A proline sits in a loop of spore coat protein Z from Bacillaceae, its rigid ring flanked by valine and leucine. That loop, a second loop and the neighbouring strands form the site for a helical minibinder of 69 residues. Every structure and every effect on binding here comes from prediction, not from laboratory measurement.

The target reads: MGCDCNTSFINGSHKSAIACKINGVIQQDCPSGEQTYIQCAHPVPITVSILNTGVPLTSCDMTARLKGPGPDAVVTIAPAQRKVLCSDRATELTIECTGGGVLGTCVGIFEGCVGAVNS

The starting binder reads: SESLAEQLVKLLQQMVAKEKDPDDKKDLQDIIAETKANADSEAKVLKVLKKYQGTLTRIYQKLVIAANN

A model of the two together, with the target as the first chain:
């Protein structure tokens, strides 16, 4: 099944209404401002599971946002936690890392689906 | 109330208990020893953390992923 979804440490784009499986690695400084890991040209449904794999003491919390035309879907994910984030109309997944990690690493993985199943 | 060294040693001991790869287990035990040797200075413990940051991140990620599958 072909998919226009793109995942990266920096940016991705999505042009298809076909639902596709996505995954990626989160890596950014702790603390650090929002960085984009999924980006779509148009609002699409996104469901994503995010696991914060940061080492306690050296890493920090992740605040994940699915952004779109409406209010953001938001969750905060501490080290060793996995949380799921859903939006029917998302254009972007961002990760912001907050807190006092002593050596400044914020790492994790995400996996999920982008796009409508009924297109 | 706990020092950085004490907190780090506790974390590393938990990782050793879960780790099944003998090479990774030995790496963790070596980091414990180096942390204890430098426990009198937070600055020195931070240097130990920075020195082994890659190893710690790799092993911890592996263990957390395994625990969440």
């Amino acid at each position: 099944m072909g998919c226009d979804c793109n995942t990266s440490f920096i940016n991705g784009s999505h042009k298809s209404a076909i639902a596709c499986k996505i995954n990626g690695v989160i890596q950014q400084d702790c603390p650090s401002g929002e960085q984009t890991y999924i980006q779509c040209a148009h609002p699409v449904p996104i469901t994503v599971s995010i696991l914060n794999t940061g080492v306690p003491l050296t890493s920090c919390d992740m605040t994940a946002r699915l952004k779109g035309p409406g209010p953001d879907a938001v969750v905060t994910i501490a080290p060793a936690q996995r949380k799921v984030l859903c939006s029917d109309r998302a254009t972007e997944l961002t990760i912001e890392c907050t807190g006092g990690g002593v050596l400044g690493t914020c790492v994790g993985i995400f996996e999920g689906c982008v796009g409508a199943v009924n297109s | 109330s706990e020092s950085l060294a004490e907190q780090l040693v506790k974390l590393l001991q938990q990782m050793v208990a879960k780790e099944k790869d003998p090479d990774d287990k030995k790496d963790l035990q070596d980091i414990i020893a180096e942390t204890k040797a430098n426990a009198d200075s937070e600055a020195k413990v931070l240097k130990v953390l920075k020195k082994y940051q890659g190893t710690l991140t790799r092993i911890y990620q592996k263990l957390v992923i395994a625990a969440n599958n």

The binder lays its third helix across the site, while its first helix meets that proline, the target's Pro56, and the adjacent Leu57. Mutations are always in the binder, and each mutant is made from, and compared with, the best design so far.

Is the binder improved by glutamine 53 to arginine, tyrosine 60 to leucine and valine 64 to isoleucine? Gln53 hydrogen-bonds to the backbone of the target's Leu103, Tyr60 covers the target's loop from Thr53 to Pro56, and Val64 meets the target's Leu51 and Thr53. It appears not; predicted binding worsens, and no reliable pose emerges. Losing the ring or the hydrogen bond could be responsible.

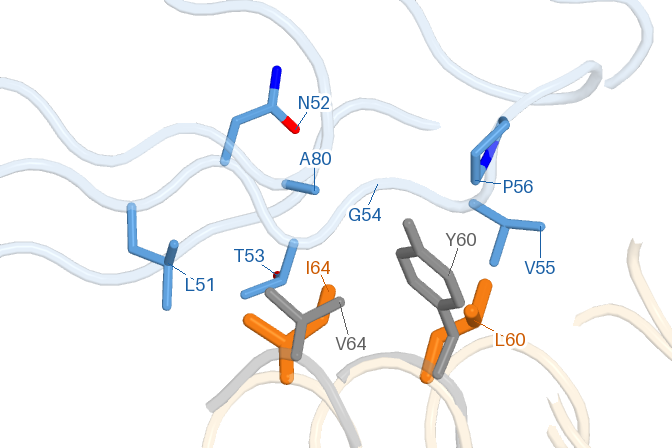
Tyrosine 60 to leucine and valine 64 to isoleucine, laid onto the earlier pose, with old side chains gray, new ones orange and the target's Leu51 to Pro56 and Ala80 blue. Throughout, dashed lines are the polar contacts of just the one model drawn; some don't hold up in repeat predictions, and the text doesn't count them.

With leucine 11 to methionine and tyrosine 60 to histidine, where both old residues touch the target's Pro56, does the binder become less sticky? Yes, it is predicted to, and its placement becomes uncertain. A smaller, more polar ring may cover the loop poorly, though the methionine could also matter.

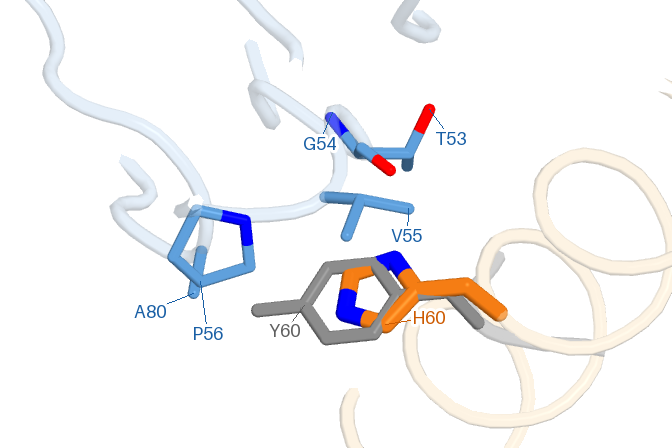
Tyrosine 60 to histidine, beside the target's Thr53 to Pro56 and Ala80.

Say we change threonine 57 to aspartate and valine 64 to isoleucine. Thr57 grazes the target's Val55 and Val107, and Val64 rests on the target's Leu51 and Thr53. Gain, loss or no real change? No real change is predicted. Ile64 additionally reaches the target's Ala80 and Asp57 stays peripheral, while the binder's Leu46 leaves the target's Val102, so small effects may cancel.

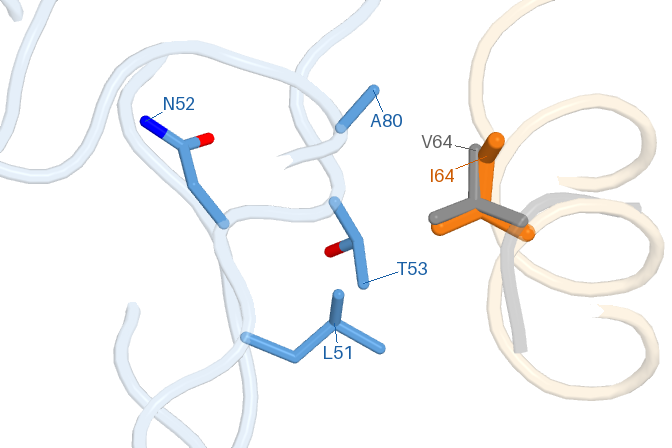
Valine 64 to isoleucine, near the target's Leu51, Thr53 and Ala80.

Can leucine 46 to tyrosine, glutamine 61 to tryptophan and valine 64 to alanine be regarded as beneficial? Leu46 touches the target's Val102, Gln61 hydrogen-bonds to the target's Thr53, and Val64 lies against that threonine and Leu51. No, they are predicted to be severely detrimental, leaving no trustworthy pose. The large rings may crowd the interface while alanine leaves a gap.

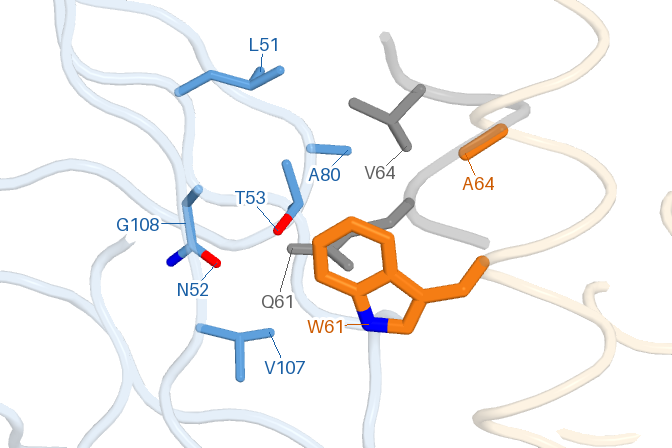
Glutamine 61 to tryptophan and valine 64 to alanine, by the target's Leu51, Thr53, Ala80 and Val107.

Could you say whether glutamine 14 to aspartate with tyrosine 60 to phenylalanine is favourable? Gln14 has no lasting target contact, while Tyr60 spans the target's Thr53 to Pro56. Yes, it is predicted to be favourable, and both mutations are carried forward. Phe60 covers the same stretch, Asp14 stays clear, and the binder's Leu8 and Leu11 settle against the target's Leu57. Perhaps this largely nonpolar patch prefers a ring without a hydroxyl, which is costly to shield from water.

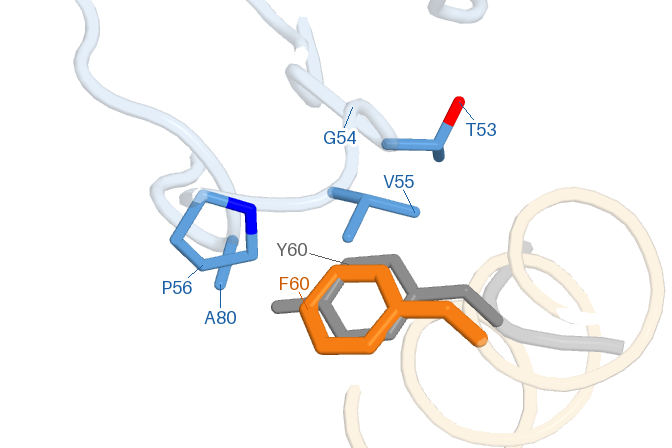
Tyrosine 60 to phenylalanine, beside the target's Thr53 to Pro56 and Ala80.

Is the binder improved by glutamine 7 to lysine and alanine 33 to aspartate? Gln7 leans on the target's Leu57, and Ala33, in the second helix, has no steady partner on the target. It appears not; predicted binding hardly changes. Lys7 keeps the contact, probably through the hydrocarbon part of its side chain, and Asp33 stays out of the interface. Some packing elsewhere lapses at no evident cost.

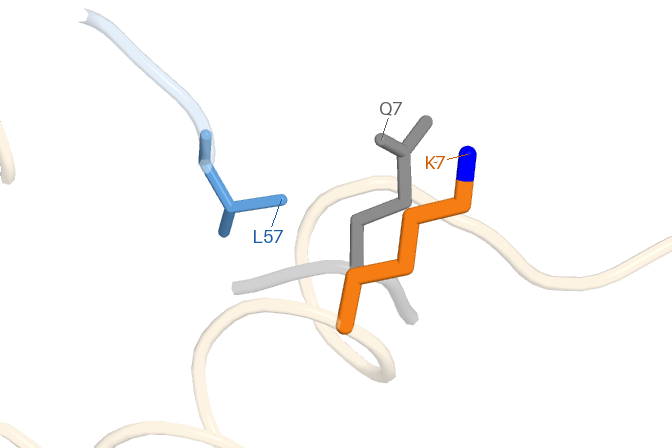
Glutamine 7 to lysine, next to the target's Leu57.

Leu49 nestles against the target's Thr58 and Val102, and Thr57 brushes the target's Val55. With leucine 49 to proline and threonine 57 to serine, does the binder become less sticky? Yes, far less in the prediction, with no dependable pose. Proline lacks the backbone hydrogen that a helix needs for hydrogen bonding, so distortion of the third helix is the likely cause.

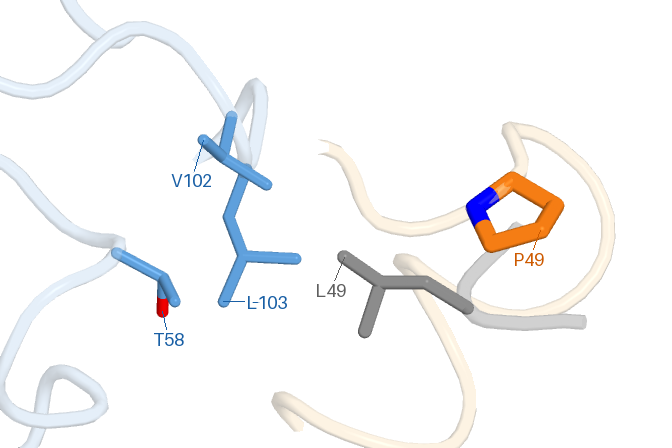
Leucine 49 to proline, near the target's Thr58, Val102 and Leu103.

Say we introduce leucine 46 to isoleucine, threonine 57 to methionine and glutamine 61 to tyrosine. The old residues respectively touch the target's Val102, graze its Val55 and hydrogen-bond to its Thr53. Gain, loss or no real change? A predicted gain, and all three stay. Tyr61 lies against the target's Thr53 without the hydrogen bond, Met57 skims the target's Val55 and Thr105, and Ile46 makes no steady contact. The binder's Leu8 and Leu11 loosen from the target's Leu57. Broader nonpolar coverage may outweigh these losses, but no single mutation can be credited.

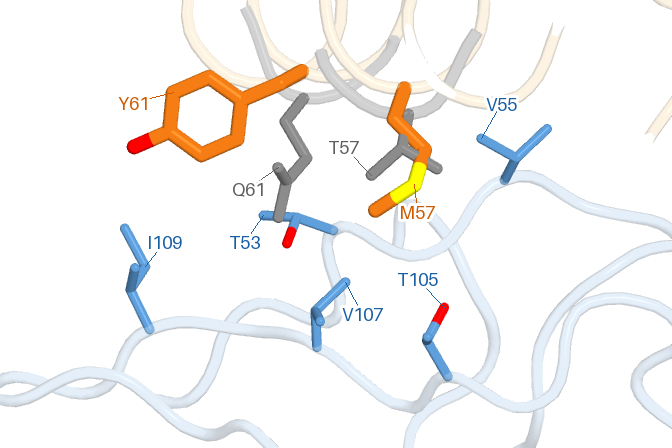
Glutamine 61 to tyrosine and threonine 57 to methionine, by the target's Thr53, Val55, Thr105 and Ile109.

Can leucine 8 to lysine with phenylalanine 60 to leucine be regarded as beneficial? Leu8 just reaches the target's Leu57, while Phe60 covers the target's Thr53 to Pro56 and Ala80. No, the predicted harm is large, and the binder finds no convincing placement. Branched leucine may be a poor substitute for a flat ring, and the new charge may add to the trouble.

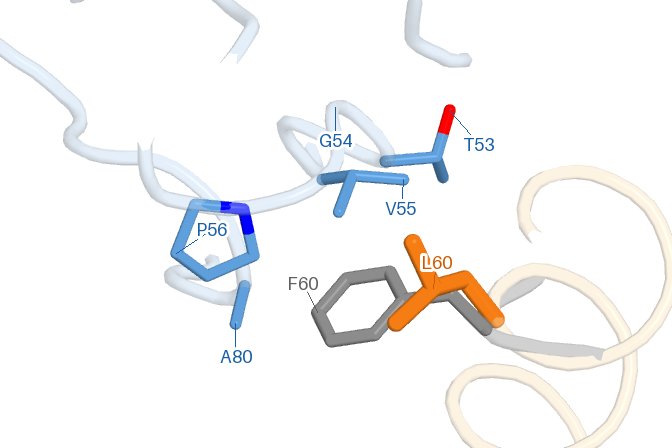
Phenylalanine 60 to leucine, laid onto the earlier pose beside the target's Thr53 to Pro56 and Ala80.

Would you call glutamine 7 to arginine, leucine 49 to phenylalanine and isoleucine 65 to valine favourable? Gln7 meets the target's Leu57, Leu49 its Thr58, and Ile65 lightly touches its Leu51 and Ile109. No, the prediction is unfavourable. Arg7 keeps its contact, but Phe49 only skims the target's Thr58 and Leu103, and Val65 no longer reaches the target's Ile109. Looser packing may explain the loss.

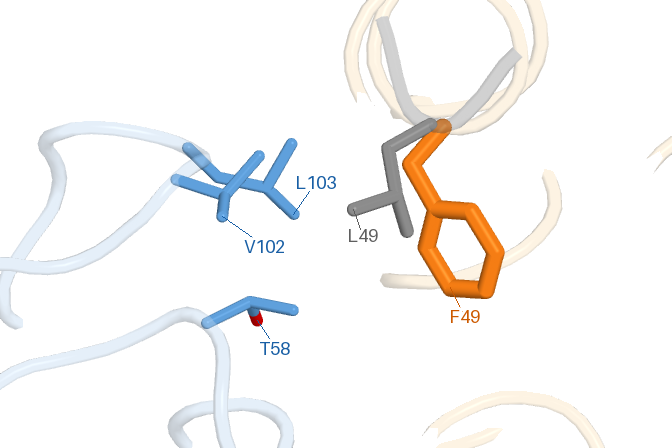
Leucine 49 to phenylalanine, near the target's Thr58, Val102 and Leu103.

Is the binder improved by isoleucine 46 to leucine and phenylalanine 60 to tyrosine, both returns to starting residues? Ile46 has no steady target contact, and Phe60 covers the target's Pro56 loop and Ala80. It appears not; predicted binding worsens. Leu46 regains the target's Val102, while Tyr60 keeps the loop but loses the target's Ala80. Again the hydroxyl may be unwelcome, though it is not tested alone.

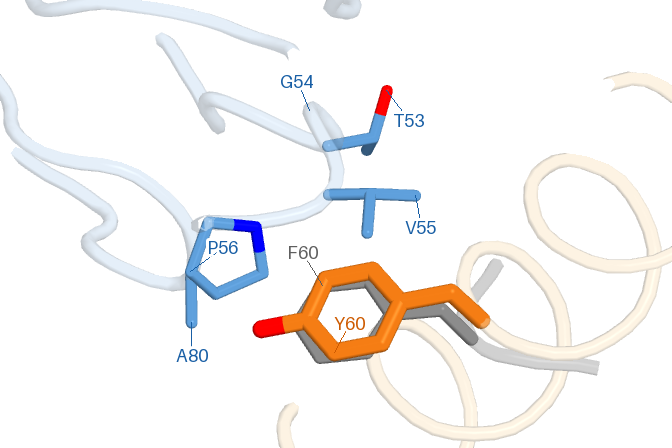
Phenylalanine 60 to tyrosine, beside the target's Thr53 to Pro56 and Ala80.

With leucine 11 to methionine, leucine 49 to histidine and tyrosine 61 to tryptophan, does the binder become less sticky? The old residues rest on the target's Pro56, Thr58 and Thr53, respectively. Yes, much less sticky as modelled, and no pose can be trusted. Tryptophan may be too bulky here, or histidine too polar, but their effects cannot be separated from the methionine's.

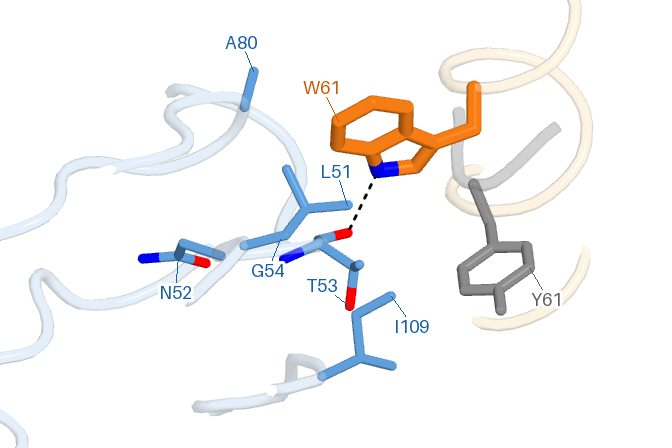
Tyrosine 61 to tryptophan, near the target's Leu51, Thr53, Ala80 and Ile109.

Say we make phenylalanine 60 to glycine and tyrosine 61 to histidine, replacing the rings that lie on the target's Pro56 loop and Thr53. Gain, loss or no real change? A predicted loss. His61 hydrogen-bonds to the target's Thr53, but Gly60 only brushes the target's Val55. The new bond apparently cannot repay the missing ring, and glycine also tends to loosen helices.

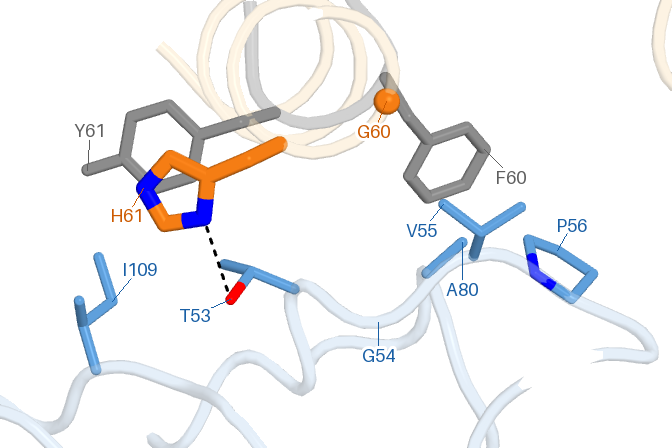
Phenylalanine 60 to glycine and tyrosine 61 to histidine, by the target's Thr53 to Pro56, Ala80 and Ile109.

Can glutamine 7 to asparagine, tyrosine 61 to isoleucine and asparagine 68 to leucine be regarded as beneficial? The old residues sit against the target's Leu57, Thr53 and Leu51, respectively. No, they are predicted to be strongly detrimental, and the pose is unresolved. Shorter side chains at 7 and 61 may miss their partners, while position 68 loses its polar group.

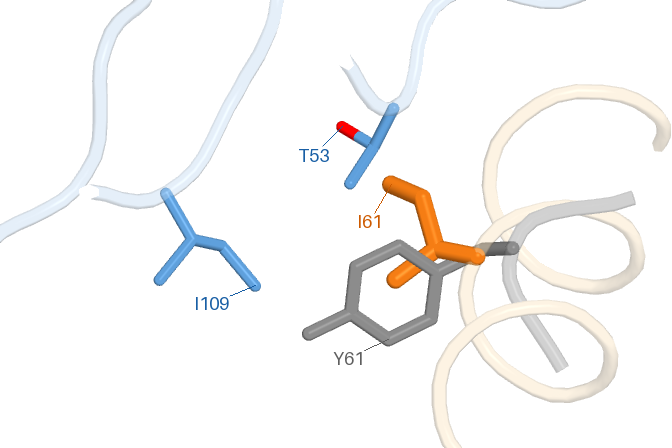
Tyrosine 61 to isoleucine, near the target's Thr53 and Ile109.

Could you say whether leucine 8 to alanine with phenylalanine 60 to asparagine is favourable? Leu8 grazes the target's Leu57, and Phe60 spreads over the target's Pro56 loop and Ala80. No, it is predicted to be unfavourable. Ala8 still grazes its partner, and Asn60 hydrogen-bonds to the backbone of the target's Thr53 and Gly54 and touches Val55. Packing on the target's Pro56 and Ala80 disappears, as does the binder's Leu49 contact with the target's Thr58. Polar bonds seem a poor trade for that coverage.

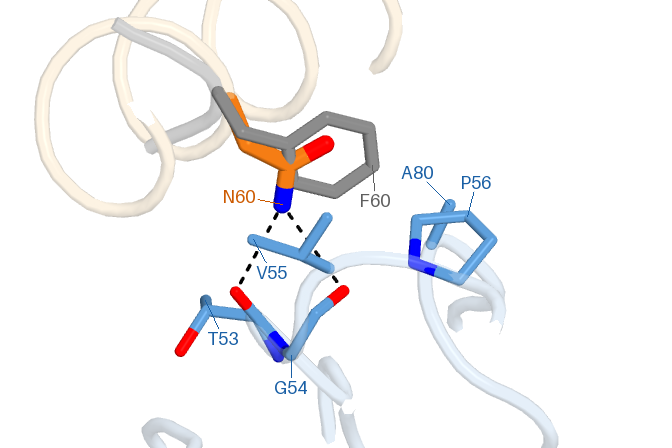
Phenylalanine 60 to asparagine, beside the target's Thr53 to Pro56 and Ala80.

Is the binder improved by lysine 50 to histidine and valine 64 to leucine? Lys50 skims the target's Val102 and Leu103, and Val64 meets the target's Leu51 and Ala80. It appears so in the prediction, and both mutations are kept. His50 hydrogen-bonds to the backbone of the target's Val102 and lies against Leu103. Leu64 adds the target's Thr53, and the binder's Leu56 now meets the target's Val55. A backbone anchor and leucine's longer reach could both help.

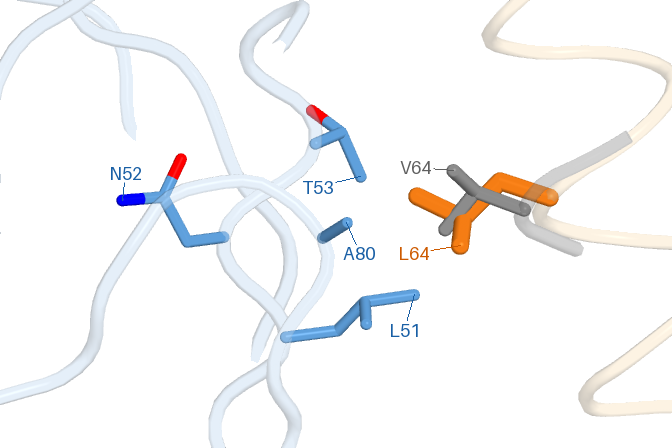
Valine 64 to leucine, near the target's Leu51, Thr53 and Ala80.

With leucine 11 to tyrosine and phenylalanine 60 to leucine, does the binder become less sticky? Leu11 lightly touches the target's Val55 to Leu57, and Phe60 covers its Gly54 to Pro56 and Ala80. Yes, predicted binding drops sharply, with no credible pose. Every mutant with Leu60 has lost its pose, although those with glycine or asparagine keep theirs, so lost bulk cannot be the whole explanation. Leucine's shape or the accompanying mutations may matter.

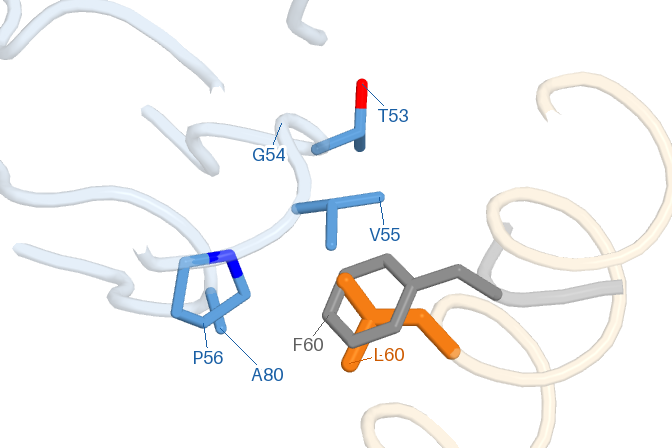
Phenylalanine 60 to leucine, beside the target's Thr53 to Pro56 and Ala80.

Say we try isoleucine 46 to leucine and glutamine 53 to glycine. Ile46 now touches the target's Val102, and Gln53 hydrogen-bonds to the backbone of the target's Leu103. Gain, loss or no real change? A loss is predicted. Leu46 keeps its contact, but Gly53 has no side chain to make the bond. The binder's His50 stops packing against the target's Leu103, though Met57 moves in. The missing anchor is the likelier cause.

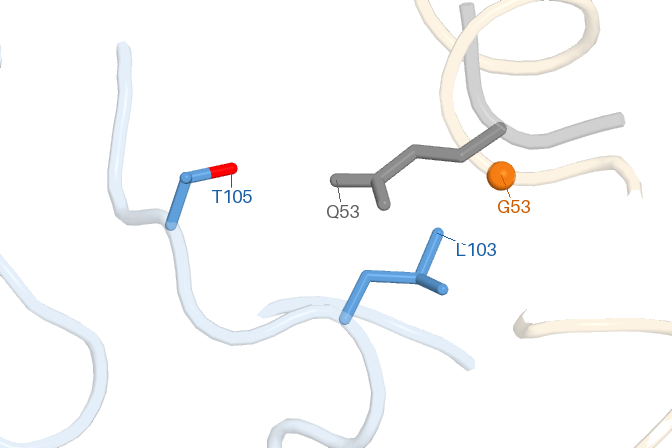
Glutamine 53 to glycine, near the target's Leu103 and Thr105.

Can leucine 64 to valine with asparagine 68 to methionine be regarded as beneficial? Leu64 fits against the target's Leu51, Thr53 and Ala80, and Asn68 now hydrogen-bonds to the target's Arg82. No, a large loss is predicted, with no reliable pose. Earlier designs hold their pose with Val64, so suspicion falls on methionine, which cannot replace that bond, or on the combination.

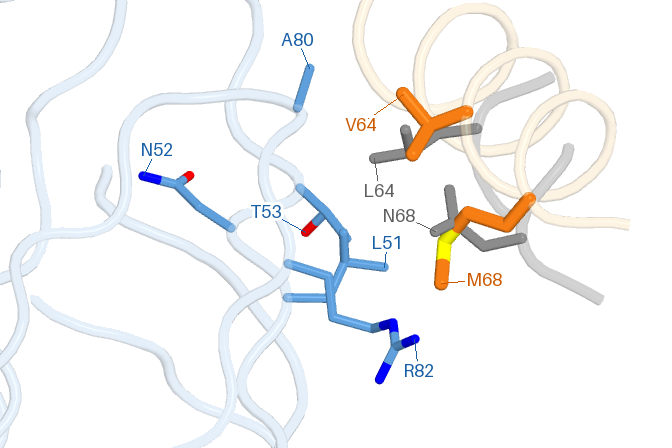
Leucine 64 to valine and asparagine 68 to methionine, by the target's Leu51, Thr53, Ala80 and Arg82.

The best design overall is therefore the mutant that introduces His50 and Leu64, which also inherits Asp14, Ile46, Met57, Phe60 and Tyr61. It is predicted to bind far better than the starting binder, and its interface is modelled with confidence.

Its sequence is: SESLAEQLVKLLQDMVAKEKDPDDKKDLQDIIAETKANADSEAKVIKVLHKYQGTLMRIFYKLLIAANN

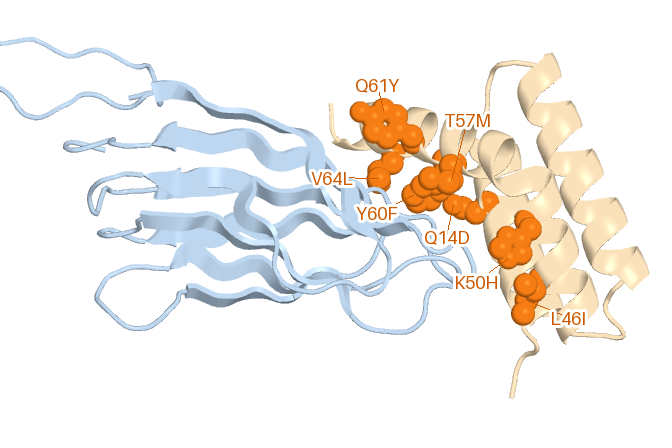
The whole final complex, with the target pale blue, the binder pale orange and side chains that differ from the start as orange spheres.

What, then, does this target want? The predictions favour a third helix with phenylalanine at 60 over the target's Gly54 to Pro56 and Ala80, tyrosine at 61 against its Thr53, and leucine at 64 against its Leu51, Thr53 and Ala80. Aliphatic side chains at 46, 49 and 56 extend the packing to the target's Val102, Thr58 and Val55, and a long side chain at 7 meets its Leu57. They also favour polar anchors: the binder's His50 and Gln53 to the backbone of the target's Val102 and Leu103, and the binder's Asn68 to the target's Arg82.

Since mutations always come in groups here, the warnings are inferences. The predictions argue against giving up the phenyl ring at 60, placing tryptophan or isoleucine at 61, putting proline or glycine in the third helix, and replacing the polar anchors with side chains that cannot make their hydrogen bonds.